Scientist: The target is 4,5-dihydroxyphthalate decarboxylase from Burkholderiales.

Target sequence: MSQPSIRIAVGDYDRTRALVDGSVGVEGFETRFATGDLEAIFSQAFQTAEYEVTELSFSNFLIASVRGGCPYVALPIFPSRSFRHSAIYVRAGSGIATPAGLAGKRIGLREYSNTVALVARGMLSDEYGFDPGSCAWFAGDVDHVERDTIDPRNWPKGVNIQAVRGRTLSSMMEAGQLDALIAYTPPAIFGRAGVGRLFPDWRDVEKDYYARTRRFPIMHVIALRRDVAEANPGLPKALLAAFNQAKQVAQDRLAIHQALPVMLPWMQAEAESTQALMGQDFWPYGFEANRDMIETQIRWSHEQGLIPRRPAAEELFPGW

Starting minibinder: VLRMNYNLADDEDLEELFDYLDENGDGDYDEFRAAIYEARDEADGDPAKTFLAARAALKELGAL

The two are predicted to dock like this:
């Protein structure tokens, strides 16, 4: 008679808020949510697998899954997605004016194996013929001391990668010791010392990329612990339905303009522009809707040497 | 520290983990080793079940 209880660790997003506040439930289950710092959530999940359901970095989940020790399977629920053309910053004195100019350069990033870097490299390779093996890579803190997420065990053989400790990547770039950065937040030096984006027109480039490829890269995935999935065969579909309902609540609120729910005066115009390009459901969950993107990111991971084989997408998403 | 990018059912991965702990840890990891091998036996060598059993055992020891 009492419903089984599950703990869910997830970031604080508009598309998950209705789950966290309890206005949308998971049918047949009591839920307890942990929200907050995503790096802490990922670190705890990767070290302990404490939560029955957790958000994970796609790249690190893929690496762990292929190695065979991962206690989680993926659900086709993607609370974080982003284009990454805008994540690439260059120093004017480096001689980098186009993606081709990245060849042979010194590139900083937070971690070689993270999903931002996987996607940025994969997109550059597919679209511009970029070879990550031609570069020297520097993994470390961008602007300030952060949680140490560097894991050399995940690094491919034959690529020049080193950890940077005791200084920031921004300070190295300012000193002319780096030529480019891949960063998911604008680095402190952006807009000075000649540091700008590789793609100054990044919004148009990202929209063109989507228009040509229909690819909207996945950053994070919702994962379910294998023992919980075995004990609760109805839970995967109940979770997908609940996450879709919470996402629909958030998408419906973007159409409200009488009392704006977000502090952007032209949010309605942006929502209309996004729907015109990407469709009514511009943040799709579901396995078949995302199969091409999942398979593409698996291929990128394999091509970049992060995984030694290309698993079928169904291996990560069993029962879908 | 226990991480899911180690396949605890694989002898090479375990050796790599224990080498890391011997180089970087502050102590004797014999109980940690024993807990992992026992978890592997309990799980009949299944990698994901080994990880979960090892996590449970290490939590009991206060190592998590």

Colleague: All structures and effects on binding here are computed predictions, not measurements.

Scientist: In the first round, is the binder worse after R to Q at position 3, L to E at 52 and K to R at 59?

Colleague: Yes, it is predicted to bind worse. Originally, R3 and K59 form salt bridges with the target's D151 and E50, while L52 rests against its P71, R225 and D227. The variant has no reliable placement, so its contacts are unknown. Glutamate near D227 might be repelled, but no single mutation can be blamed.

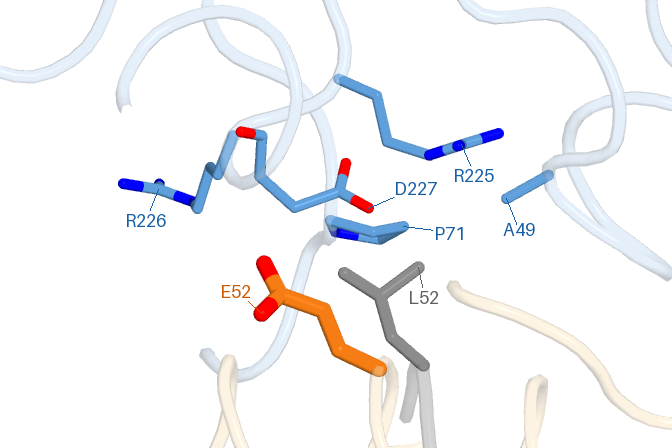
L to E at binder position 52 near target P71, R225 and D227, with the old side chain gray, the new one orange and target residues blue. The close-ups each come from a single predicted structure, whose polar contacts are dashed; the text counts only contacts that most of the models share.

Scientist: Do L to Y at position 2, E to D at 16 and P to S at 47 improve binding?

Colleague: No, predicted binding is far worse, with no trustworthy pose. In the incumbent, still the starting design, L2 grazes target F46 and Q47, E16 pairs with target R153, and P47 lies against target G68. The shorter aspartate may reach R153 poorly, though the effects are entangled.

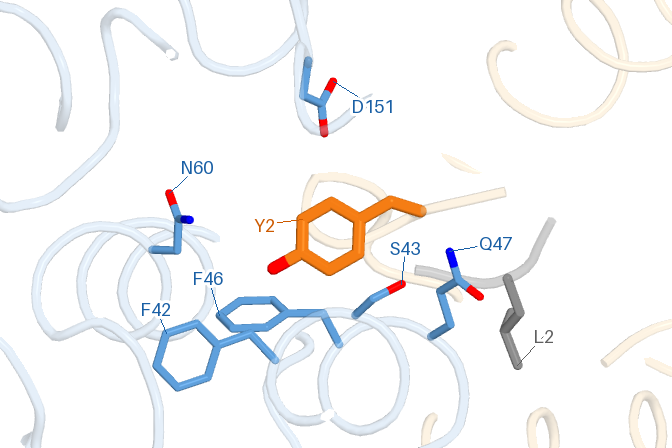
L to Y at position 2, laid onto the earlier pose, near target F46 and Q47.

Scientist: Before I order R to M at position 3, N to T at 7 and D to E at 13, do they hurt?

Colleague: Yes, modelled binding suffers badly, and the binder's placement becomes uncertain. Methionine cannot keep the salt bridge to target D151. The binder's N7 hydrogen-bonds to the backbone of target R67, and its D13 pairs with target R153. Both contacts may depend on side-chain length.

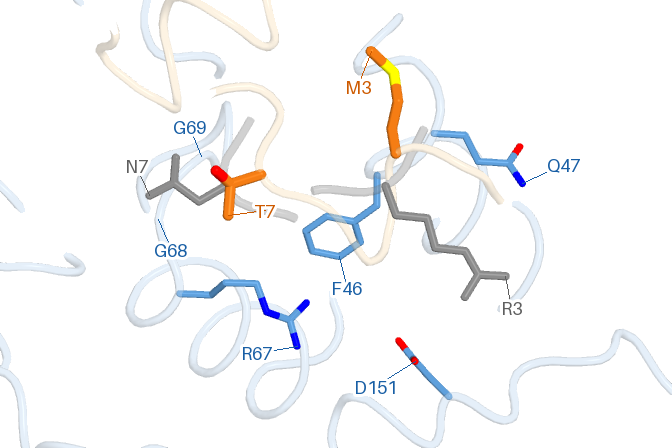
N to T at position 7 and R to M at 3, with target R67, G68 and D151.

Scientist: Is the binder worse with just M to Q at position 4?

Colleague: Yes, far worse in the prediction, with no credible pose. M4 sits in the binder's opening loop, sharing a backbone hydrogen bond with target F46 and nestling among F46, A64, C70, P71 and Y72. Glutamine is similar in size but polar, so this largely hydrophobic pocket probably leaves its amide unsatisfied.

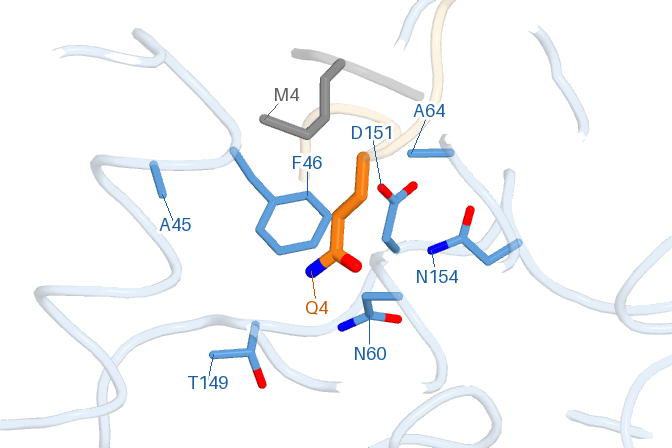
M to Q at position 4, laid onto the earlier pose, near target A45, F46 and A64.

Scientist: Does binding go up with R to M at position 3, N to S at 7 and A to E at 48?

Colleague: No, it is expected to fall sharply, and no clear pose emerges. Besides the R3 and N7 contacts, this affects A48 in the binder's third helix, which just brushes target G68 through P71 and R226. Glutamate might crowd that spot, but it isn't tested alone.

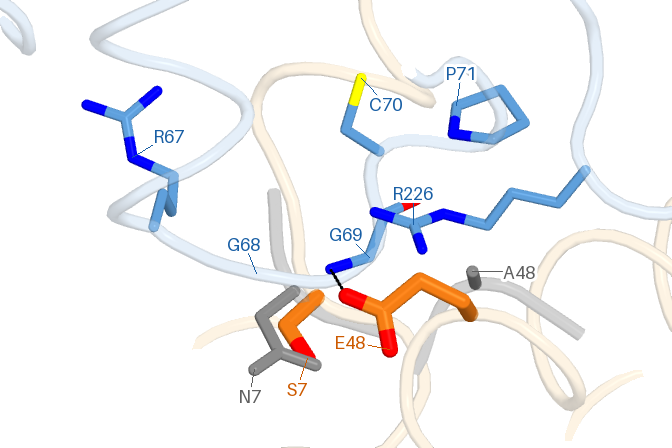
A to E at position 48 and N to S at 7, with target R67 through P71 and R226.

Scientist: Would Y to L at position 6, P to A at 47 and L to Y at 52 do any harm?

Colleague: Yes, a great deal by the prediction, which cannot place the variant with confidence. The binder's Y6 lies against target R153, and leucine lacks the aromatic face that suits arginine. Reshaping P47 and L52 could also spoil the third helix's fit against target G68 and P71.

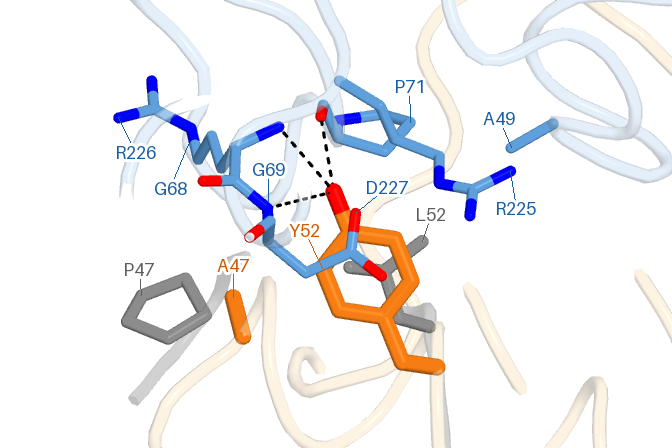
L to Y at position 52 and P to A at 47, with target G68, P71, R225 and D227.

Scientist: Is the binder weaker after E to S at position 16 and L to E at 64?

Colleague: Yes, it is predicted to be weaker, and its pose is unresolved. Serine cannot replace E16's salt bridge from the first helix to target R153. The binder's terminal L64 has no lasting target contact, so position 16 is the likelier cause, though unproven.

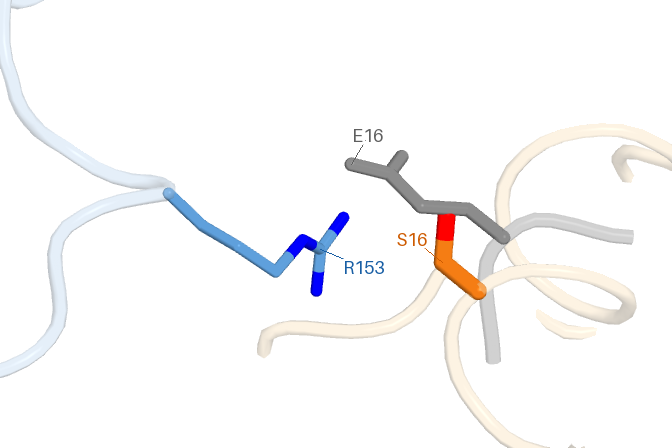
E to S at position 16, beside target R153.

Scientist: Does P to S at position 47 help by itself?

Colleague: No, computed binding drops steeply, leaving no dependable pose. Proline starts the binder's third helix and touches target G68. Its rigid ring may both set the helix and fit snugly against that glycine. This mutation alone could account for the second round's result.

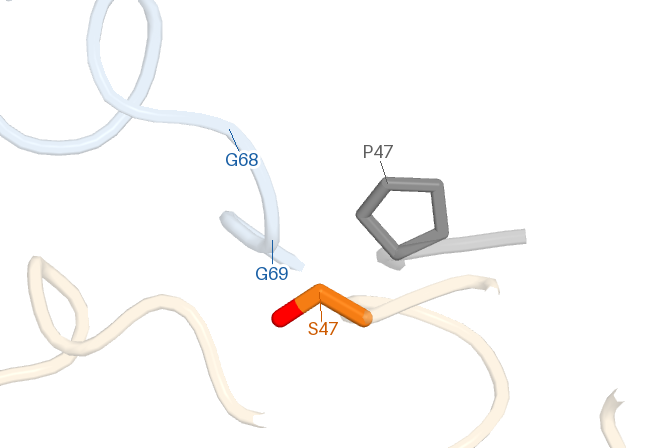
P to S at position 47, beside target G68 and G69.

Scientist: Before I order R to L at position 3, does it hurt?

Colleague: No, it is predicted to help, and this becomes the incumbent. The salt bridge to target D151 goes, but L3 gains a backbone hydrogen bond with target F46. The binder's L2 now packs against target F46 and Q47, and its N5 against F46. Binder V1, M4 and N5 lose contact with target Q47, A64 and N154, respectively. The loop seems to settle better along F46, so losing arginine need not explain the earlier setbacks.

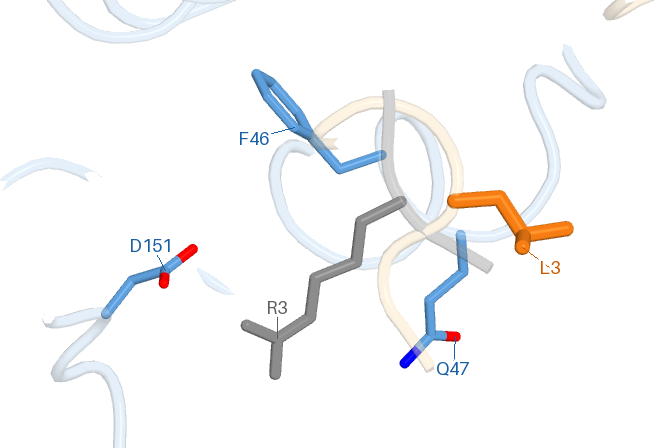
R to L at position 3, with target F46, Q47 and D151.

Scientist: Is that design worse after N to Q at position 5, E to N at 16 and F to M at 51?

Colleague: Yes, predicted binding is much worse, with no convincing placement. The binder's N5 makes backbone hydrogen bonds with target R67 and R153 and also bonds to D151, an arrangement a longer side chain might upset. Position 16 loses its charge for R153, and 51 loses the ring lying on target A49 and P71. Any could be responsible.

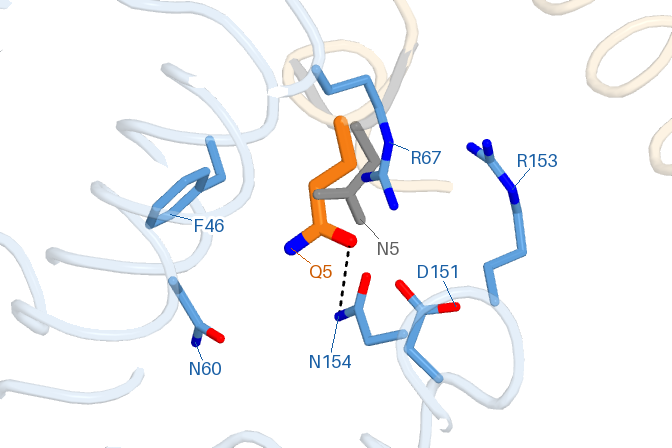
N to Q at position 5, among target F46, R67, D151 and R153.

Scientist: Do F to A at position 18 and D to N at 46 improve binding?

Colleague: Yes, modelled binding rises greatly, giving a new incumbent. Neither position, in the binder's first helix and the loop before its third, steadily touches the target before or after. Elsewhere, binder F51 gains target T48, while L2 loses target Q47 and L52 loses target P71. These shifts don't explain the gain, and neither mutation can be credited alone.

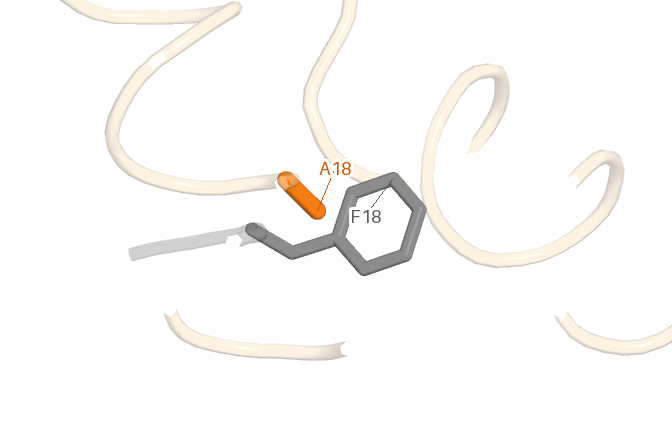
F to A at position 18, with no target residue close enough to draw.

Scientist: Would L to Y at position 2, L to I at 14 and N to L at 46 harm binding?

Colleague: No, they are expected to help, and all enter the incumbent. L2 packs on target F46 and D151, whereas Y2 packs on S43, F46 and Q47 and hydrogen-bonds to S43. Positions 14 and 46 still make no steady contact. Binder N7 adds a bond to target G69's backbone, and P47 gains target G69 and R226. Meanwhile, binder L52 leaves target D227, and R55 loses its bonds to the backbone of target T48 and A49. Tyrosine's ring and hydroxyl plausibly contribute, but the credit is shared.

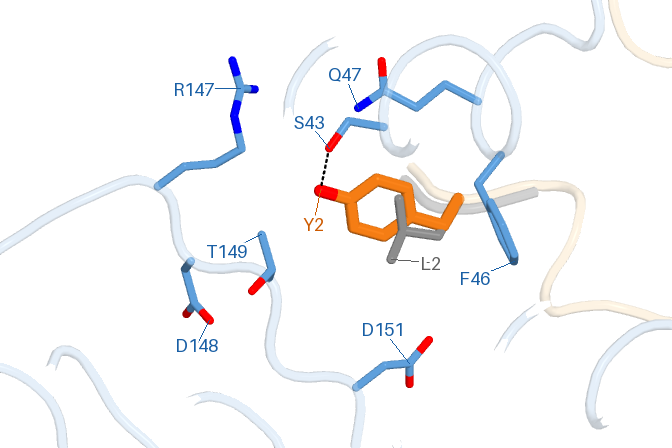
L to Y at position 2, near target S43, F46 and Q47.

Scientist: Is the binder worse with only N to S at position 7?

Colleague: Yes, it is predicted to be far worse, with no firm pose. N7 hydrogen-bonds to the backbone of target R67 and G69 and rests against R67 and G68. Serine is probably too short to span that loop, which also fits the earlier results with serine and threonine.

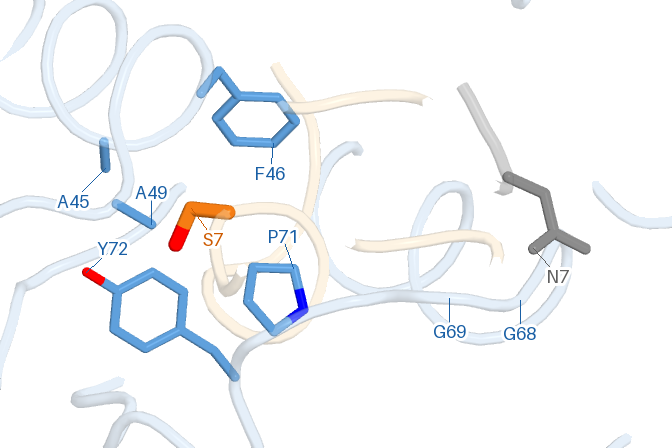
N to S at position 7, laid onto the earlier pose, near target G68 and G69.

Scientist: Do M to L at position 4 and D to E at 13 strengthen binding?

Colleague: No, computed binding is far weaker and the placement doubtful. Branched leucine may fit among target F46, C70, P71 and Y72 less well than flexible methionine. Glutamate could also misalign the salt bridge to target R153, and the two effects can't be separated.

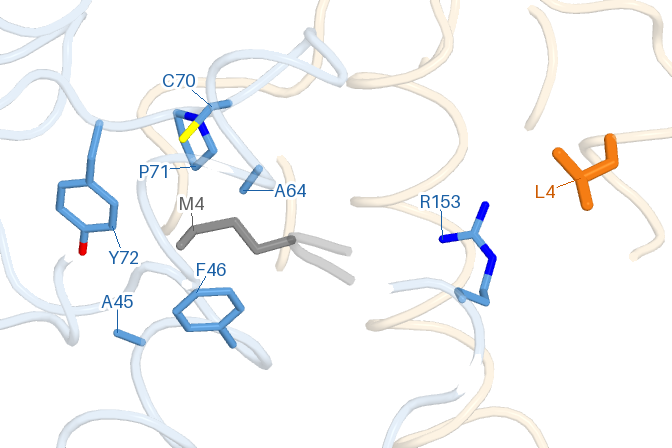
M to L at position 4, laid onto the earlier pose, among target F46, C70, P71 and Y72.

Scientist: Which design is best overall?

Colleague: The incumbent from round twelve, carrying Y2, L3, I14, A18 and L46. It is predicted to bind far better than the start, with a confident interface.

Final sequence: VYLMNYNLADDEDIEELADYLDENGDGDYDEFRAAIYEARDEADGLPAKTFLAARAALKELGAL

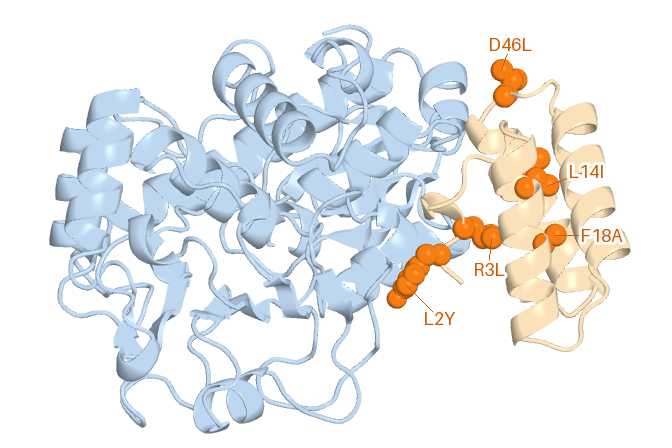
The final complex, with the target pale blue, the binder pale orange and side chains that differ from the start as orange spheres.

Scientist: So what does this target want from a binder?

Colleague: The predictions favor an opening loop lying along target F46, with leucine over arginine at 3, methionine filling the pocket at 4, and asparagine at 7 bonding to the backbone of target R67 and G69. They also favor proline at 47 against the target's glycine loop. Single mutations support each choice, and argue against glutamine at 4 and serine at 7 or 47.

With less certainty, they favor tyrosine at 2 and asparagine at 5, aromatic Y6 and acidic D13 and E16 around target R153, and small A48 beside hydrophobic F51 and L52 on the third helix. Keep A18 and L46 too, though their roles are unexplained. Avoid removing charges that face R153, and be wary of even conservative changes in length or branching at these contacts.